The starting nanobody covered a mostly helical patch on an antibiotic biosynthesis monooxygenase from Leucothrix, a surface that mixes charged and polar side chains with alanines and leucines. All structures and binding effects described here were computed, not measured.

Target sequence: MLIVEFEIKPDYADQFATLVQAQADNSLKLEPDCHFFMVERREDANNKFVLSEVYTHAKAFQEHLASAHFLDFDNNIADWVIEKNVRSIE

Starting nanobody, numbered sequentially along the chain: QVQLQESGGGLVQAGGSLRLSCAASGITFSDAFLAWYRQTPGKQRERIAIITDSGRTNYVDSVKGRFTISRDDAKNTMYLQMNSLIPEDTAVYYCNLNAWLDGRLVNFWGRGTQVTVSS

In silico complex, binder last:
Amino acid sequence: MLIVEFEIKPDYADQFATLVQAQADNSLKLEPDCHFFMVERREDANNKFVLSEVYTHAKAFQEHLASAHFLDFDNNIADWVIEKNVRSIE
Amino acid sequence: QVQLQESGGGLVQAGGSLRLSCAASGITFSDAFLAWYRQTPGKQRERIAIITDSGRTNYVDSVKGRFTISRDDAKNTMYLQMNSLIPEDTAVYYCNLNAWLDGRLVNFWGRGTQVTVSS
Repeated sequence: MLIVEFEIKPDYADQFATLVQAQADNSLKLEPDCHFFMVERREDANNKFVLSEVYTHAKAFQEHLASAHFLDFDNNIADWVIEKNVRSIE
Repeated sequence: QVQLQESGGGLVQAGGSLRLSCAASGITFSDAFLAWYRQTPGKQRERIAIITDSGRTNYVDSVKGRFTISRDDAKNTMYLQMNSLIPEDTAVYYCNLNAWLDGRLVNFWGRGTQVTVSS
């Protein structure tokens, strides 16, 4: 399982919530090796998001990052991101 | 030590072409995904082209049909062919190598090469 944590500039947090949910939906629809993708907006900080993602293997996540729909998402949100962290658990 | 070295940047007239190269040392491309980014002052780096280890490519709309990313793993070198250049393509271009090392996804970056497109 991969955990992706975002801290977003507060003025863009609502827009990010919309785009990151669309990204999650696109990954589940378009990537056969994406098995789970859940977006949680933190209750204690509305500009912080936690994504829980499950892929077949490490390369499948790397292929997710190379996909056309992710490329569009990533470039659209790049200027809004204060911090992004990716870590593996399990 | 991993090092990425871009070359091929410079000044070119609008409508012209350039070919950027990125040579790697200290790591082989083999399983790595490769990308070109560009950056204008005051903005974040933008990923404009990516090529997977199997040769599959993706581009942002602003460069599709004009730019072509390629890789030559035997020479440990990646390329960006840039055709039909416009002034909006003026930027510092960076090569990027993305690989799994010890369970972590790691990015390596070149130093960047300036591309300037004059009208």

The binder's CDR loops gathered around target Lys59, Gln62 and Ala66, while its framework residues Gln44, Arg47 and Val60 reached further along, toward target Leu71, Asn75 and Asp79. Each round modified the best design so far, and substitutions were carried forward only if the variant outranked it.

## Round 1

For S54G+A99L+W100F, predicted affinity was similar to that of the starting design. Binder position 54 made no steady contact either way, and position 99 only grazed target Gln62. In CDR3, Phe100 kept tryptophan's packing on target Ala58 and added Lys59, so the smaller aromatic seemed adequate in this pose.

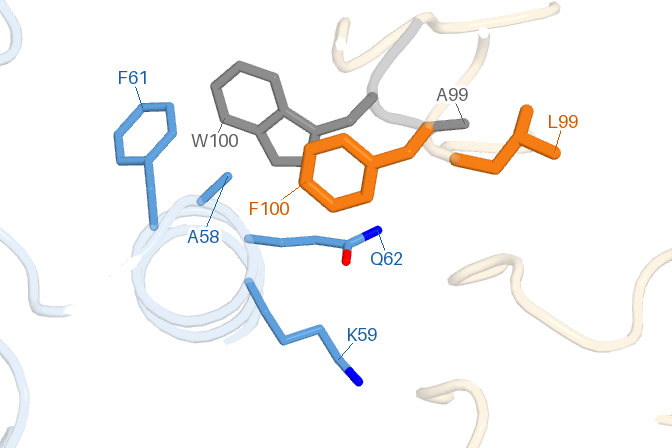
W100F and A99L near target Ala58, Lys59, Phe61 and Gln62, with old side chains gray, new ones orange and target residues blue. The close-ups each come from a single predicted structure, whose polar contacts are dashed; the text goes by what most predictions agree on, which may be fewer bonds.

## Round 2

The predicted verdict on A32K+N98Y was a severely impaired binder. Ala32 in CDR1 had made no steady contact, whereas Asn98 in CDR3 had hydrogen-bonded to target Gln62 through both backbone and side chain. The variant could not be placed reliably. Tyrosine may have crowded that spot, but the added lysine could also have been responsible.

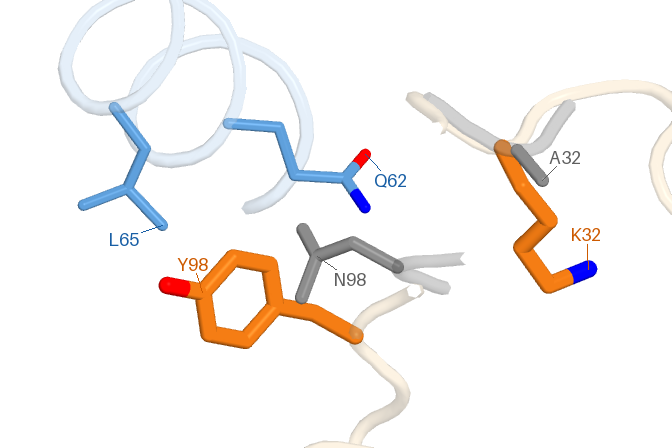
N98Y and A32K with target Gln62 and Leu65.

## Round 3

With N58Y, predicted binding deteriorated. Asn58 in CDR2 had hydrogen-bonded to the backbone of target Ala66 and rested against Ala68. With tyrosine, no dependable binding mode emerged. A short amide suits a nearby backbone group, and a long, rigid ring probably could not reproduce that geometry.

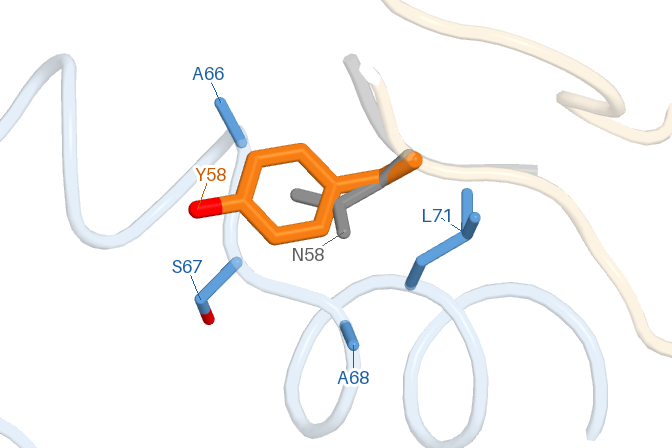
N58Y with target Ala66, Ser67, Ala68 and Leu71.

## Round 4

Variant A32Y+N98W+W100L had lower predicted affinity than the best design so far. It replaced the binder's asparagine at target Gln62 and its tryptophan at target Ala58, and its placement became uncertain. As in round 2, binder positions 32 and 98 grew together, so crowding was plausible but could not be pinned on either.

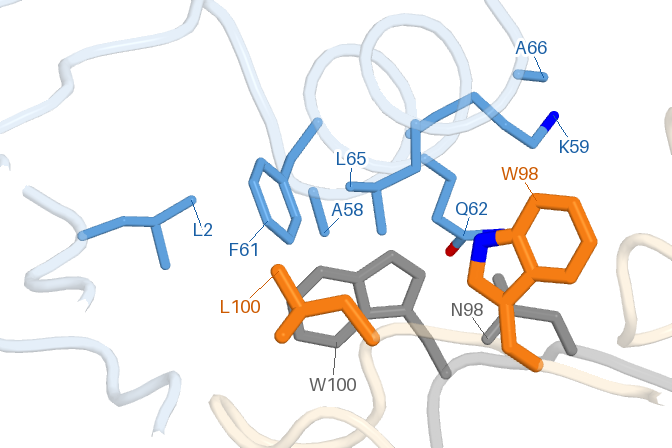
W100L and N98W among target residues including Ala58, Phe61, Gln62 and Leu65.

## Round 5

F33L+N98S+W100A was predicted to be an equivalent binder. Phe33 in CDR1 had lain across target Lys59, Gln62, Glu63 and Ala66; leucine instead touched Gln62 and Leu65. Binder Ser98 and Ala100 made no steady contact. Meanwhile, the backbones of binder Asp31 and Asp53 hydrogen-bonded to target Gln62, and binder Arg47 formed a salt bridge with target Asp74. These gains may have offset the losses.

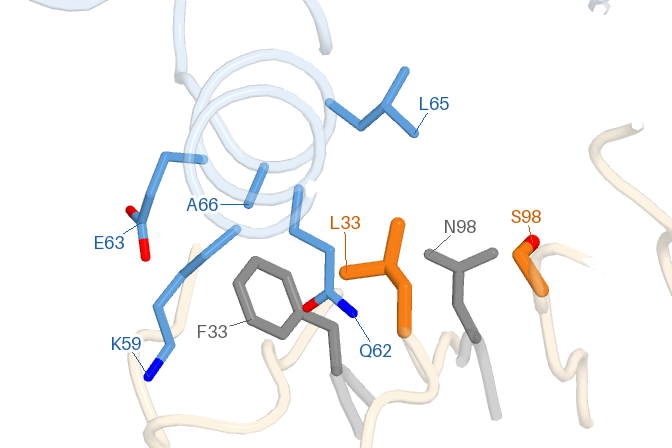
F33L and N98S with target Lys59, Gln62, Glu63, Leu65 and Ala66.

## Round 6

The takeaway for D31G+N98L was that predicted binding deteriorated sharply. Binder Asp31 had only brushed target Gln62, while binder Asn98 had hydrogen-bonded to it, and the variant found no convincing pose. Leucine cannot hydrogen-bond through its side chain, and glycine may have loosened CDR1, but this round could not separate the two.

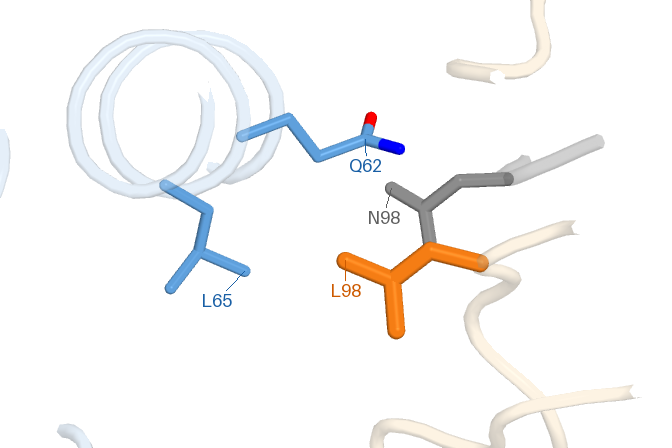
N98L with target Gln62 and Leu65.

## Round 7

N98L+A99G gave a predicted affinity similar to the best design so far. Binder Leu98 kept the backbone hydrogen bond to target Gln62 and packed against Gln62 and Leu65, while Gly99 remained marginal. The backbone of binder Asp31 also bonded to Gln62, although binder Arg47 lost its hydrogen bonds and Ile50 left target Ala66. Leucine was therefore tolerable at position 98. That cast suspicion on D31G in round 6, unless Gly99 had compensated here.

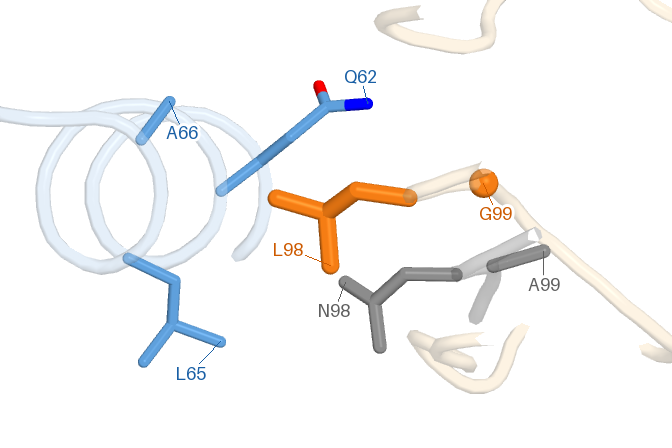
N98L and A99G with target Gln62, Leu65 and Ala66.

## Round 8

For D31K+D53S+L105V, the computed verdict was a badly impaired binder. Asp53 in CDR2 had formed a salt bridge with target Lys59, Leu105 in CDR3 had packed on target Phe61 and Gln62, and binder Asp31 had sat at the margin. No reliable complex was obtained. Removing two negative charges and adding a positive one could have disfavored the approach to Lys59, and valine may have been too short.

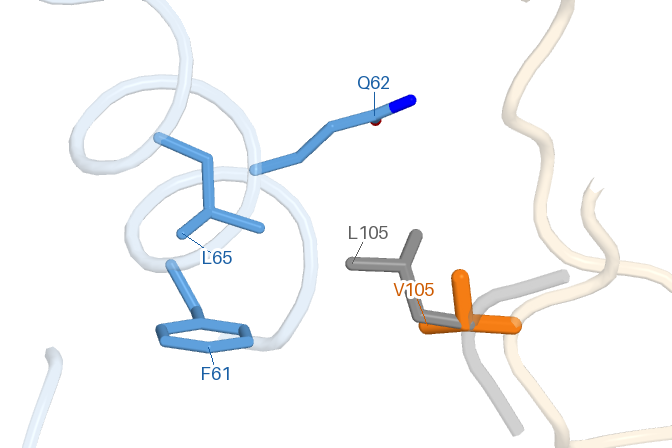
L105V near target Phe61, Gln62 and Leu65, with the variant laid onto the earlier design's pose.

## Round 9

With I50W+N98S, expected binding fell steeply. Ile50 in CDR2 had packed on target Ala66 and binder Asn98 had bonded to target Gln62, but the variant's position was unresolved. Since Ser98 had been tolerated in round 5, the likelier cause was tryptophan, which may not fit against an alanine so close to the helix backbone.

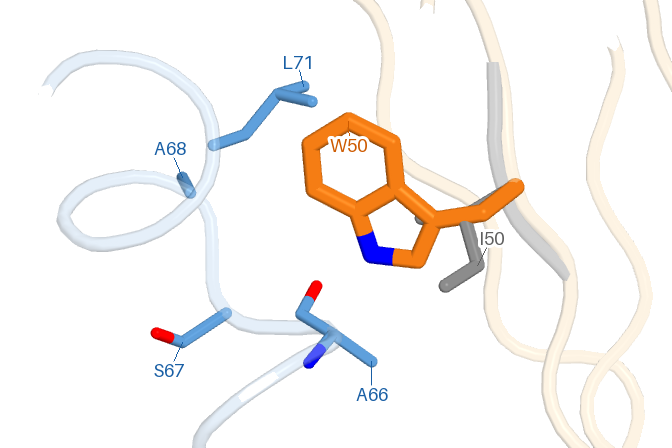
I50W near target Ala66, Ser67, Ala68 and Leu71, with the variant laid onto the earlier design's pose.

## Round 10

F33L alone raised predicted affinity, and the variant became the best design so far. Binder Leu33 traded the ring's broad footprint for packing on target Gln62 and Leu65, and the pose shifted. Target Gln62 lost its hydrogen bonds to binder Asn98 but gained one from the backbone of binder Asp31, along with packing from binder Thr52. Binder Arg47 exchanged its bond to the target Leu65 backbone for a salt bridge with target Asp74. The smaller side chain apparently let the whole nanobody settle more favorably.

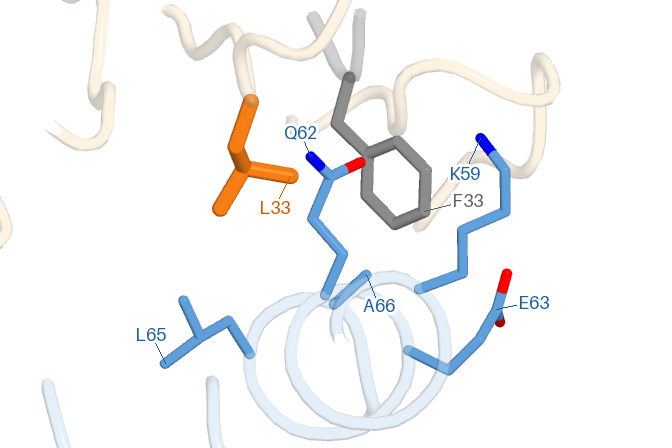
F33L with target Lys59, Gln62, Glu63, Leu65 and Ala66.

## Round 11

L33F+R104S was judged an impaired binder in the prediction. Binder Phe33 returned to target Glu63 and Ala66, and target Gln62 lost contacts with binder Asp31, Thr52 and Asp53. Binder Asp53 also came near target Glu63, a like charge. In CDR3, Arg104 had packed on target Arg87, which serine did not reach. The partial reversal of round 10 suggested a cost from phenylalanine, though serine may have contributed.

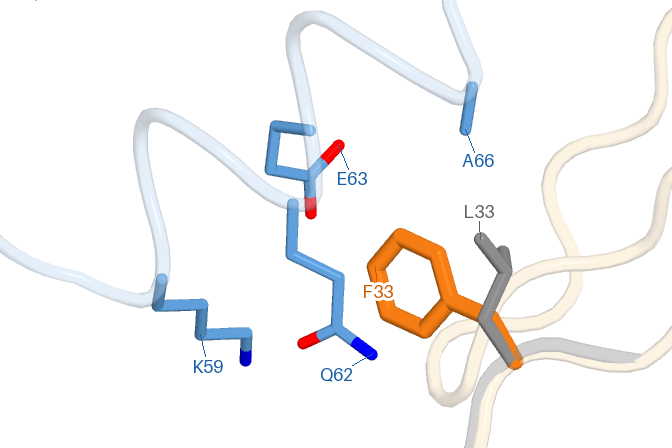
L33F near target Lys59, Gln62, Glu63 and Ala66, with the old binder laid onto the new pose.

## Round 12

With R56Q+A99I, predicted binding improved, and both substitutions were carried forward. Arg56 in CDR2 had made a salt bridge and a hydrogen bond with target Glu63; glutamine kept only packing there. Binder position 99 had no steady contact before or after, but binder Leu105 gained packing on target Phe61. Isoleucine may have shaped CDR3 indirectly, although neither substitution was tested alone.

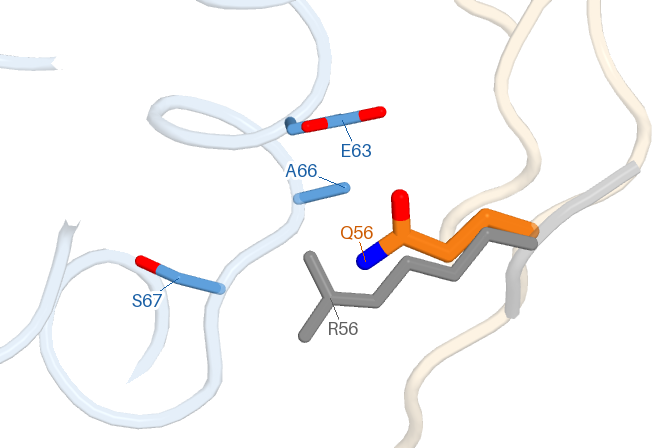
R56Q with target Glu63, Ala66 and Ser67.

## Round 13

Variant T52I+S54T had lower predicted affinity than the best design so far. In CDR2, Ile52 added target Glu63 to threonine's contact with Gln62, and Thr54 packed on target Lys59, which serine had only skimmed. However, binder Leu33 and Asp53 stopped packing on target Gln62, and binder Leu105 left target Phe61. Extra bulk in this loop may have pushed more useful contacts apart.

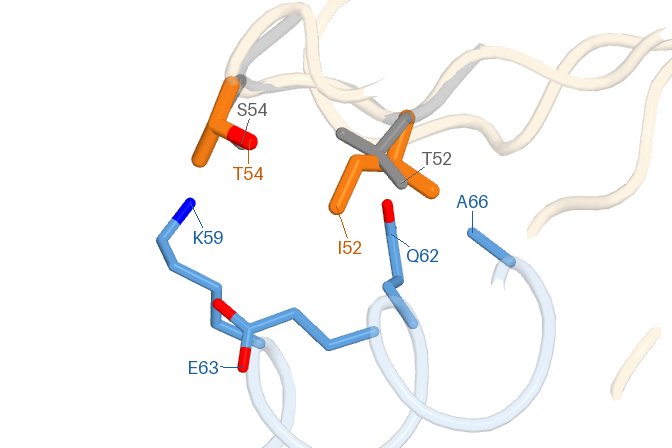
T52I and S54T with target Lys59, Gln62, Glu63 and Ala66.

## Round 14

The predicted verdict on R104E was an equivalent binder. Binder Arg104 had packed on target Arg87 despite their like charges. Glutamate removed that repulsion but only grazed target Val86 and Arg87, forming no salt bridge. Lost packing may have canceled the electrostatic benefit.

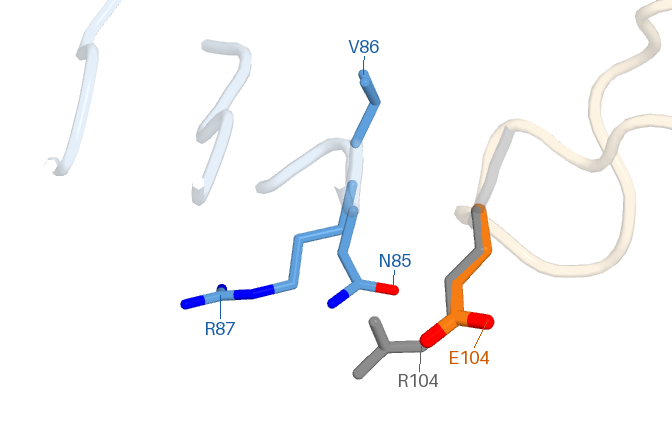
R104E with target Asn85, Val86 and Arg87.

## Round 15

For Q56R+N98L, computed binding held steady. Binder Arg56 restored the salt bridge to target Glu63, while position 98 was only just in contact with target Leu65 as either asparagine or leucine. Salt bridges at exposed sites often add little, because water already satisfies both charges.

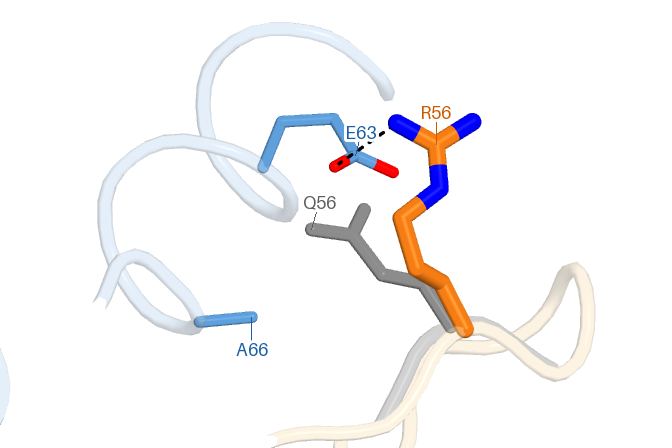
Q56R with target Glu63 and Ala66.

## Round 16

F29I+S54G+Q56R left predicted affinity about the same. Binder position 29 in CDR1 made no steady contact either way, Gly54 gave up a faint contact with target Lys59, and Arg56 again paired with target Glu63. As in round 15, regaining that salt bridge came with no clear benefit.

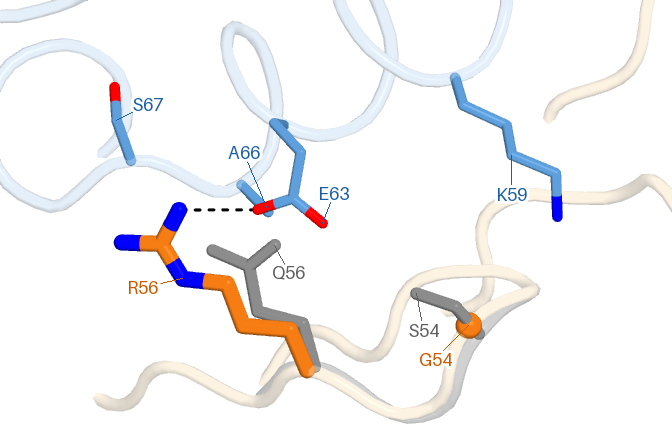
Q56R and S54G with target Lys59, Glu63, Ala66 and Ser67.

## Round 17

F29I+S54G+N98E was predicted to be an improved binder, and all three substitutions were kept. Binder Ile29 and Gly54 made no steady contact, and Glu98, like asparagine, merely brushed target Leu65. The contacts did not explain the gain. Comparison with round 16 hinted at Glu98, but position 56 also differed, so the credit remained uncertain.

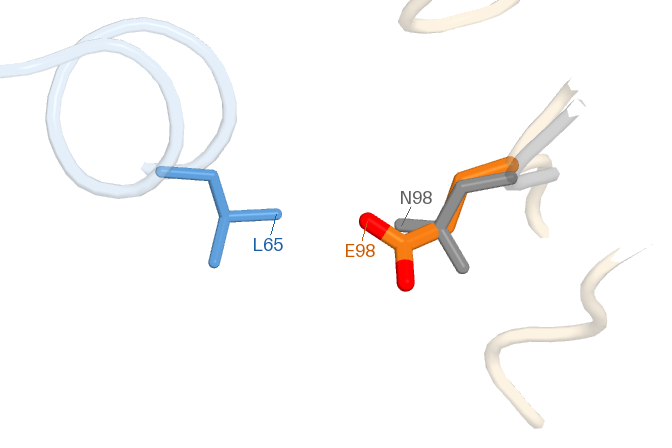
N98E with target Leu65.

## What the predictions favored

The round 17 variant was the overall best, carrying F29I+F33L+S54G+R56Q+N98E+A99I. It ranked far above the start, with a confidently modelled interface.

Final nanobody: QVQLQESGGGLVQAGGSLRLSCAASGITISDALLAWYRQTPGKQRERIAIITDGGQTNYVDSVKGRFTISRDDAKNTMYLQMNSLIPEDTAVYYCNLEIWLDGRLVNFWGRGTQVTVSS

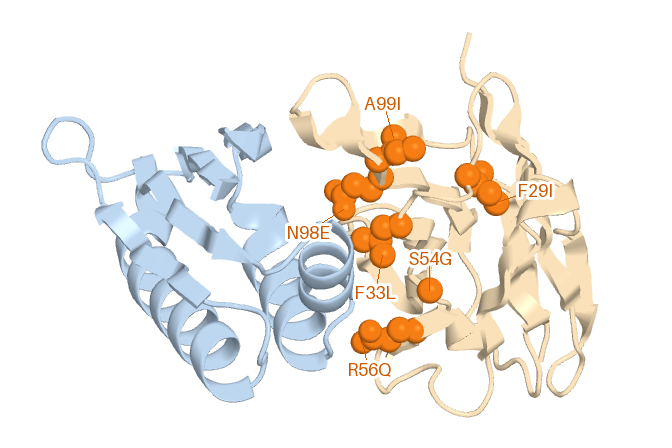
The whole final complex, with the target pale blue, the binder pale orange and side chains that differ from the start as orange spheres.

On the helical face, the predictions favored a compact hydrophobic residue at binder position 33, with leucine against target Gln62 and Leu65. Binder Thr52 and the backbones of Asp31 and Asp53 completed the surroundings of Gln62, and the negative charge of Asp53 met target Lys59. Target Ala66 suited the aliphatic Ile50 and the short amide of Asn58 on the binder. In the framework, Arg47 supplied a positive charge for target Asp74, Val60 covered target Leu71, and Gln44 bonded to the target backbone at Asn75 and Asp79.

The final CDR3 also reached the target's strands. Binder Trp100 lay against target Leu2, Phe61, Val86, Arg87 and Ser88, and binder Leu105 against target Phe61 and Val86, suggesting a place for large hydrophobic side chains. Binder Gly103 and Leu105 paired backbone to backbone with target Ser88 and Val86.

The predictions argued against tyrosine at binder position 58 and a return to phenylalanine at 33. Less certainly, because other substitutions came along, they disfavored tryptophan at 50, aromatics at 98, extra bulk at 32, 52 and 54, and loss of the aspartates at 31 and 53. Offering opposite charges to target Glu63 or Arg87 brought no clear predicted gain, so close fit around the helix appeared to matter more than additional charge pairs.